# Side-chain edits in a nanobody against a Catenovulum UPF0033 protein

The site on the UPF0033 domain-containing protein from Catenovulum posed a mixed chemical problem. Methionine, proline and leucine side chains lay alongside charged lysines and the polar backbone of a loop, so a binder had to cover a nonpolar surface without leaving buried polar groups unpaired.

Target sequence: MRFSLDSTGQMCPMPLLNLKLLLKNCKTGDTIEQSITDKTSLKDIPAWLENKGHQVEIIEKSDGTYLIKSLIL

Starting nanobody (VHH) sequence: EVQLVESGGGLVQPGGSLRLSCAASGSTVSNYAGAWYRQAPGKGRELVAGINTRGGANYADSVKGRFTISRDNAKNTLYLQMNSLRPEDTAVYYCAFDKLSIGSGKDIEYWGQGTLVTVSS

Modelled complex:
């Protein structure tokens, strides 16, 4: 399943808390694409995801927002 | 360990106000992020507001300008002031405290049992 989460304009801790809430509905093999603008979240979310064993990729968009793509393992 | 008890819910007319409280007991939660979630009938749980350990607050777009999250660490209590309530705010509201351990391992989450807020004529 592919999930999208728009966290643009939100600051820590909201983007991570929303991600955690979404993850409760995810299974192995699902993917999440989360849009963020908060620099603290750009650091904390990938670190949290990798600590849980998920794969993560960060893509900077042309409008200055970031997309965090995760594969749930 | 830590027990959370929500209070302050009830029936209120549209445009009204309620103040929810979430008292934590057992251990201090001052180093945890605080949050309020809600779950409307037939819908998934959604994050309404969060407050970091330093008091910085953030809100879902649907409640910005109407709801205020706050904490009183001396009372080990989290609050949600809800103003200008609308029928779509009807839900069970849950408080939570979350350690949000970023790189050191174990996440610790505490959840309340929920308090019902009904906004109806």
């Amino acid at each position: 399943m592919r999930f999208s989460l728009d966290s643009t304009g939100q600051m820590c801790p909201m983007p991570l808390l929303n991600l955690k809430l979404l993850l409760k509905n995810c299974k192995t093999g699902d993917t999440i694409e989360q849009s963020i603008t908060d620099k603290t979240s750009l650091k904390d979310i990938p670190a949290w995801l990798e600590n849980k064993g998920h794969q993560v990729e960060i893509i900077e968009k042309s409008d200055g927002t970031y997309l965090i793509k995760s594969l749930i393992l | 360990e830590v027990q959370l008890v929500e209070s302050g819910g009830g029936l209120v007319q549209p445009g009204g106000s309620l103040r929810l409280s979430c008292a934590a007991s057992g251990s201090t939660v001052s180093n945890y992020a605080g949050a309020w979630y809600r779950q409307a009938p037939g819908k998934g749980r959604e994050l309404v507001a969060g407050i970091n350990t330093r008091g910085g607050a953030n809100y879902a777009d649907s409640v910005k300008g109407r709801f205020t999250i706050s904490r009183d660490n001396a009372k080990n209590t989290l609050y949600l002031q809800m103003n200008s309530l609308r029928p779509e705010d009807t839900a069970v509201y849950y408080c939570a405290f979350d350690k949000l351990s970023i790189g050191s391992g174990k996440d610790i989450e505490y959840w309340g049992q929920g308090t019902l807020v009904t906004v109806s004529s």

Residues are numbered sequentially along each chain, not by an antibody scheme. Nothing was assayed, and all structures and effects on binding are a model's predictions.

The starting nanobody served as the first working design. Its Ala33 in CDR1 lay against target Pro13, framework Tyr37 met target Leu21, and framework Leu47 covered target Met14, Leu17 and Asn18. CDR2 and CDR3 supplied the rest of the interface.

(1) D98Q+D107Y was predicted to weaken binding greatly. In CDR3, Asp98 had touched target Leu17 and paired with Lys20, while Asp107 had formed salt bridges with target Lys20 and Lys52 and both packed against and hydrogen-bonded to Trp48. The variant could not be placed reliably. Loss of negative charge beside the lysines was a plausible cause, though neither edit was isolated.

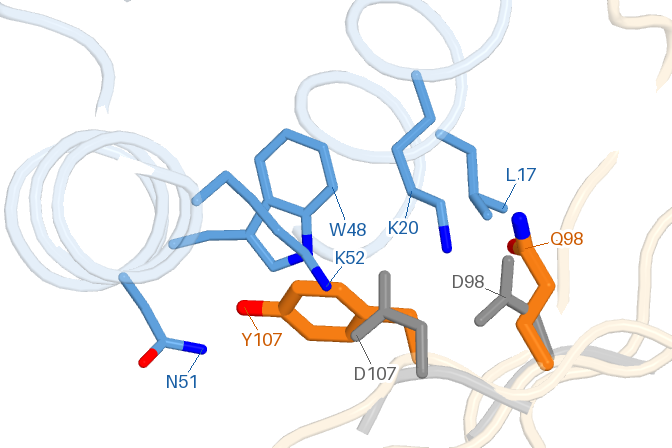
D98Q+D107Y overlaid on the earlier pose, with old side chains gray, new ones orange, and target residues including Lys20, Trp48 and Lys52 blue. Each close-up shows one of several predicted models, with close polar atoms joined by dashes; only those that persist from model to model count as bonds in the text.

(2) L100R was expected to reduce affinity sharply. Leu100 in CDR3 had rested on target Leu16 and Leu17, and no dependable pose emerged with arginine. The edit probably put a charge against nonpolar side chains, close to the like charge of target Lys20.

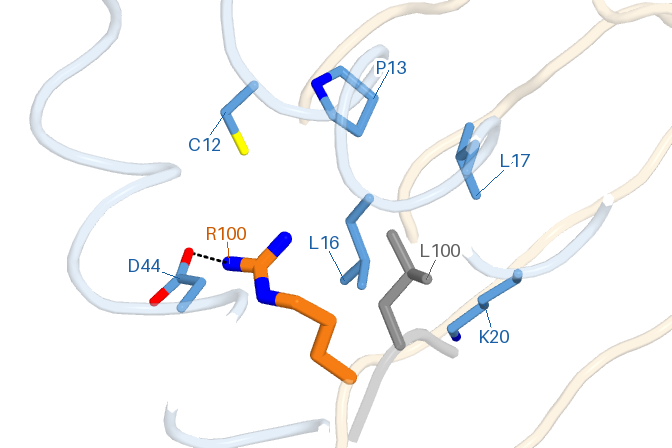
L100R with target Pro13, Leu16, Leu17 and Lys20.

(3) Y59F left predicted binding about the same. Tyrosine and phenylalanine at this CDR2 position both only grazed target Gln10 and Met14, suggesting that the hydroxyl contributed little. The edit was not kept.

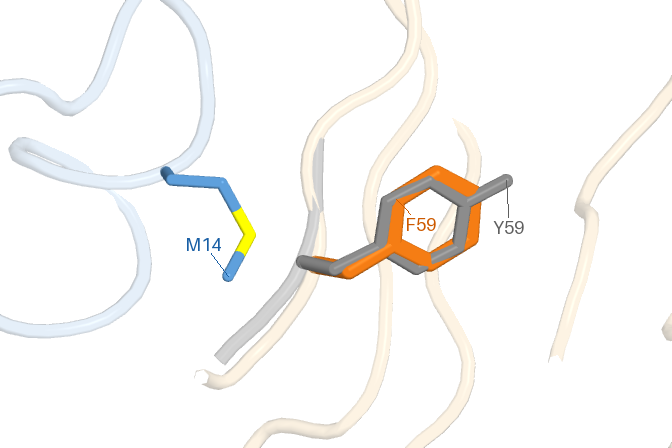
Y59F beside target Met14.

(4) For D98F, the predicted effect was negative. Phenylalanine might have preserved the binder's contact with target Leu17, but it could not replace the salt bridge to Lys20. Although the new pose was uncertain, this single edit suggested that charge mattered more here than nonpolar bulk.

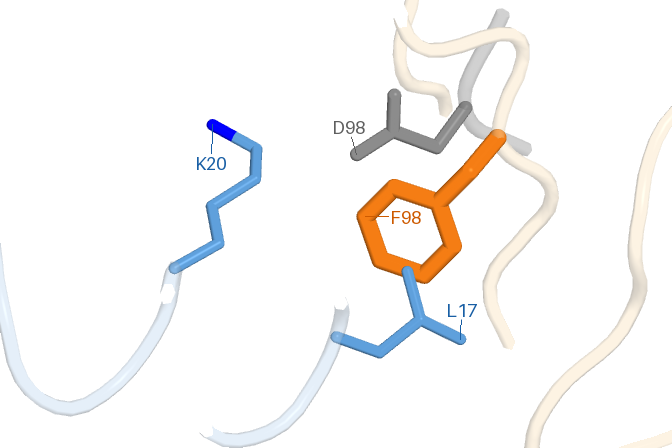
D98F with target Leu17 and Lys20.

(5) I51S was expected to make little difference and was set aside. Before and after the edit, this CDR2 residue made only marginal contact with target Pro13, which may explain why a smaller, polar side chain was tolerated.

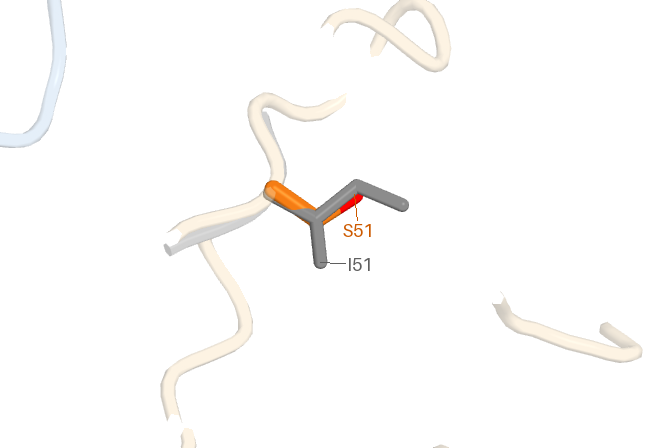
I51S, with no target residue near enough to be drawn.

(6) N52V+N58V was much less likely to bind, by the model. In CDR2, Asn52 had skirted target Cys12 and Pro13, and Asn58 had leaned on target Met14. Valine branches near the backbone and offers no side-chain hydrogen bonds, which may have suited this target loop poorly. The pose was unresolved, and the loss could not be assigned to either edit.

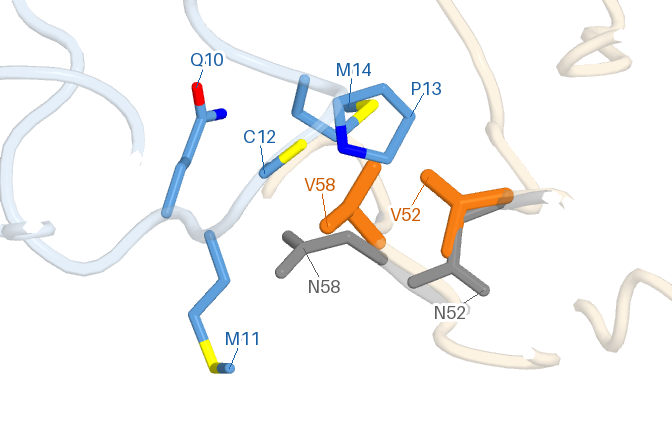
N52V+N58V overlaid on the earlier pose, beside target Gln10 through Met14.

(7) G50D+L100I was expected to hurt badly. Gly50 in CDR2 had sat at the edge of contact with target Pro13 and Met14, while binder Leu100 had covered target Leu16 and Leu17. Burying a charge or changing the branching at position 100 could each have been costly, but there was no trustworthy structure to examine.

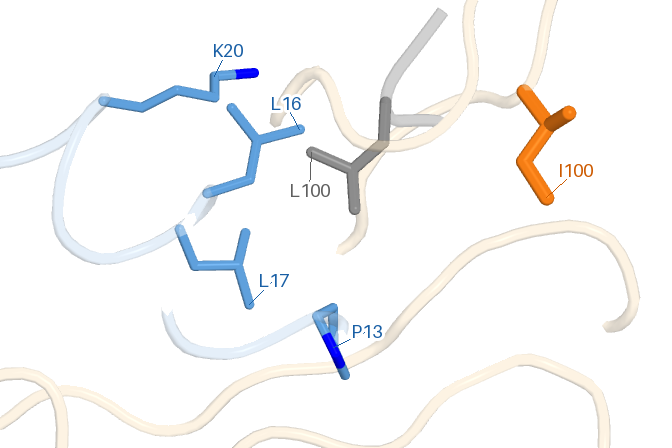
L100I with target Pro13, Leu16, Leu17 and Lys20.

(8) D107N was predicted to weaken binding, and its placement was uncertain. Asparagine kept roughly the shape of binder Asp107 and could still form hydrogen bonds, but not salt bridges with target Lys20 and Lys52. This conservative edit therefore pointed to the charge itself.

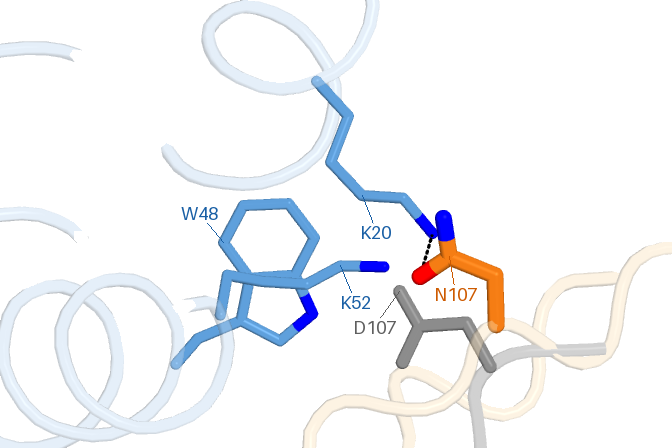
D107N with target Lys20, Trp48 and Lys52.

(9) The predicted effect of D107W was strongly negative. A large ring replaced the binder carboxylate that had engaged target Lys20, Trp48 and Lys52, and the model found no convincing pose. The heavier loss than with asparagine suggested a cost from bulk or low polarity as well as missing charge.

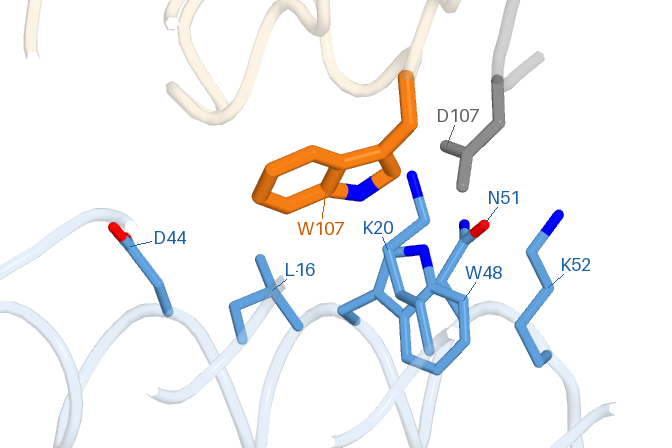
D107W with target residues including Lys20, Asp44, Trp48 and Lys52.

(10) D98F+I102G was expected to reduce affinity greatly. Besides losing the link from Asp98 to target Lys20, CDR3 lost the Ile102 side chain that had lain against target Asp44. The variant lacked a reliable pose, and its larger drop than D98F alone hinted that glycine removed useful packing or loosened the loop.

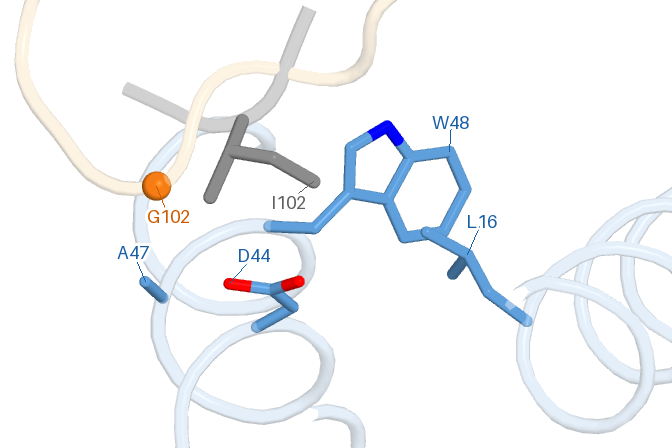
I102G with target Leu16, Asp44, Ala47 and Trp48.

(11) By the model, G50Y+E109D was far less likely to bind. Tyrosine may have been too large for the space between binder Gly50 and target Pro13 and Met14. In CDR3, Glu109 had reached target Lys20 and Lys24, and aspartate offered the same charge on a shorter arm. Without a credible pose, either explanation remained open.

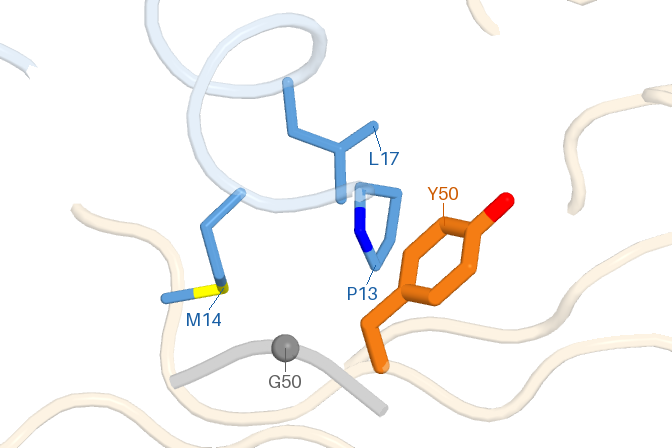
G50Y with target Pro13, Met14 and Leu17.

(12) N58M had an essentially neutral predicted effect and was not retained. Methionine preserved the binder's contact with target Met14 and extended onto Gln10 and Met11. Covering more of this loop was apparently not enough to help.

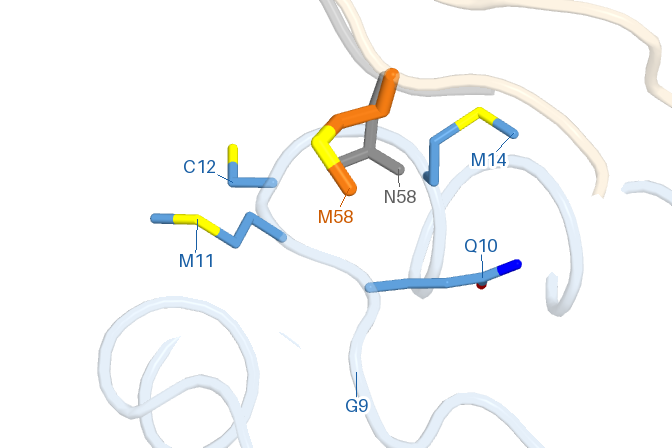
N58M with target residues including Gln10, Met11 and Met14.

(13) G105T+E109D was expected to hurt. Gly105 in CDR3 had only brushed target Asn51 and Lys52, whereas binder Glu109 had formed salt bridges to target Lys20 and Lys24. The shorter acid was again a possible cause, but it was never tested alone and the new contacts could not be established.

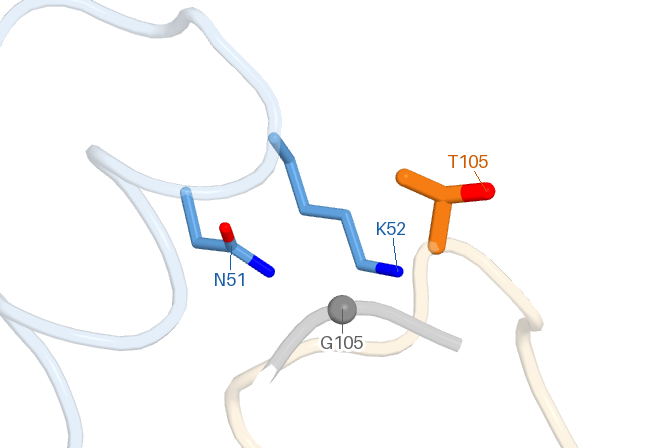
G105T overlaid on the earlier pose, beside target Asn51 and Lys52.

(14) D107L was predicted to weaken binding severely, with no well-defined complex. Leucine could neither pair with target Lys20 and Lys52 nor accept a side-chain hydrogen bond from Trp48. Together with the earlier variants, this suggested that even a moderately sized nonpolar group was out of place here.

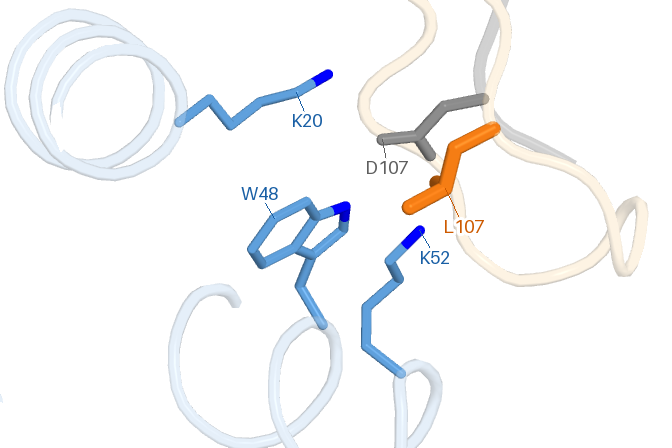
D107L with target Lys20, Trp48 and Lys52.

(15) N58D was expected to enhance affinity greatly and became the working design. Asp58 stayed against target Met14 and gained a hydrogen bond to the backbone of Met11, while binder Leu100 gained contact with target Lys20. A carboxylate probably accepted a backbone NH more effectively than asparagine had, and the valine and methionine tried earlier offered no comparable acceptor.

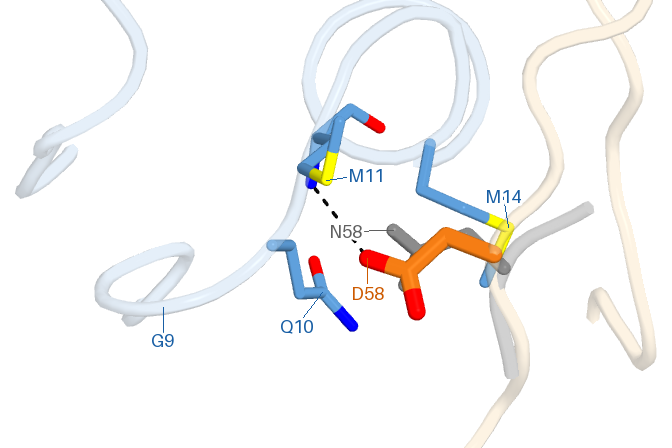
N58D with target Gly9, Gln10, Met11 and Met14.

(16) G50S+G105T, added to N58D, was predicted to strengthen binding, and both edits were carried forward. Ser50 settled against target Met14, perhaps filling a space unsuited to aspartate or tyrosine. A backbone hydrogen bond that Gly105 had made to target Asn51 in the working design moved to Lys52 with threonine. Elsewhere, binder Asp58 gained contact with target Gln10, binder Leu100 shifted from target Leu16 and Lys20 to Pro13, and binder Asp107 lost its packing against target Trp48. The gain could not be credited to either edit alone.

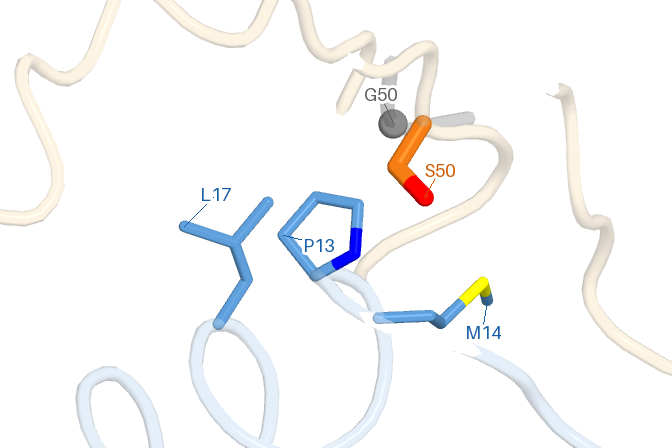
G50S with target Pro13, Met14 and Leu17.

(17) T105R left expected affinity about level with the working design, so threonine stayed. Arginine retained the backbone hydrogen bond to target Lys52 and added a hydrogen bond to the backbone of Asn51. The contacts did not explain why this brought no benefit.

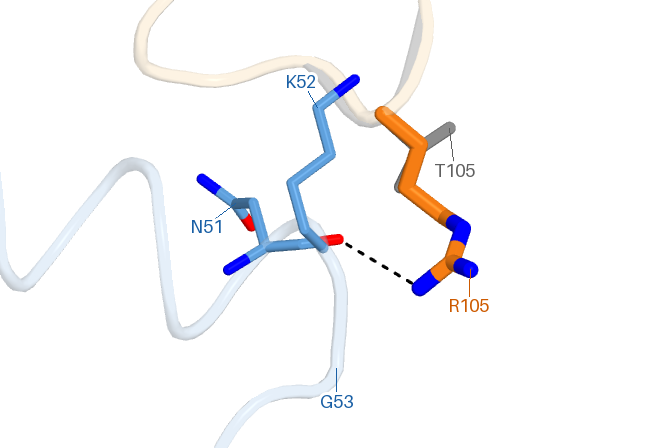
T105R with target Asn51, Lys52 and Gly53.

The best design overall was variant 16, carrying G50S+N58D+G105T. It was predicted to bind far better than the starting nanobody, with moderate confidence in its modelled interface.

Final sequence: EVQLVESGGGLVQPGGSLRLSCAASGSTVSNYAGAWYRQAPGKGRELVASINTRGGADYADSVKGRFTISRDNAKNTLYLQMNSLRPEDTAVYYCAFDKLSIGSTKDIEYWGQGTLVTVSS

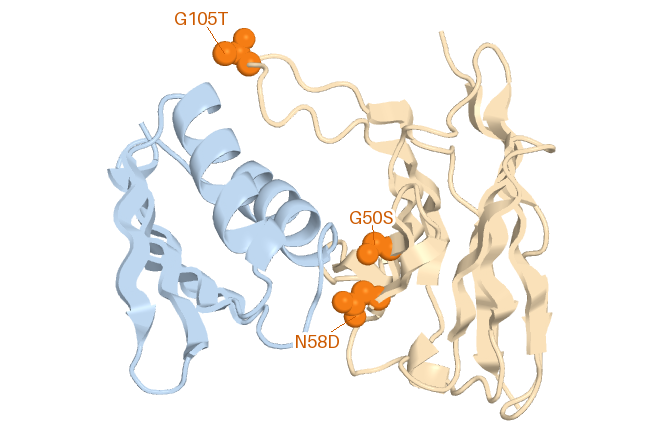
The final complex, with the target pale blue, the binder pale orange and the side chains of G50S+N58D+G105T as orange spheres.

For this target, the predictions favored acidic side chains around a nonpolar center. Binder Asp98, Asp107 and Glu109 converged on target Lys20, with Asp107 also reaching Lys52. Binder Ala33, Tyr37, Leu47 and Leu100 covered target Pro13, Met14, Leu17 and Leu21, although the first three were never varied. Binder Ile102 lay against target Asp44 and made a backbone hydrogen bond to Asn51. The clearest gain came from aspartate at binder position 58, facing the backbone of target Met11, and the small polar residues Ser50 and Thr105 were favored as a pair.

The predictions argued against removing the charge at binder positions 98 or 107 and against arginine at 100. Aspartate or tyrosine at 50, valine at 52 and 58, isoleucine at 100, glycine at 102 and a shorter acid at 109 also looked unfavorable, but were seen only in combination with other edits.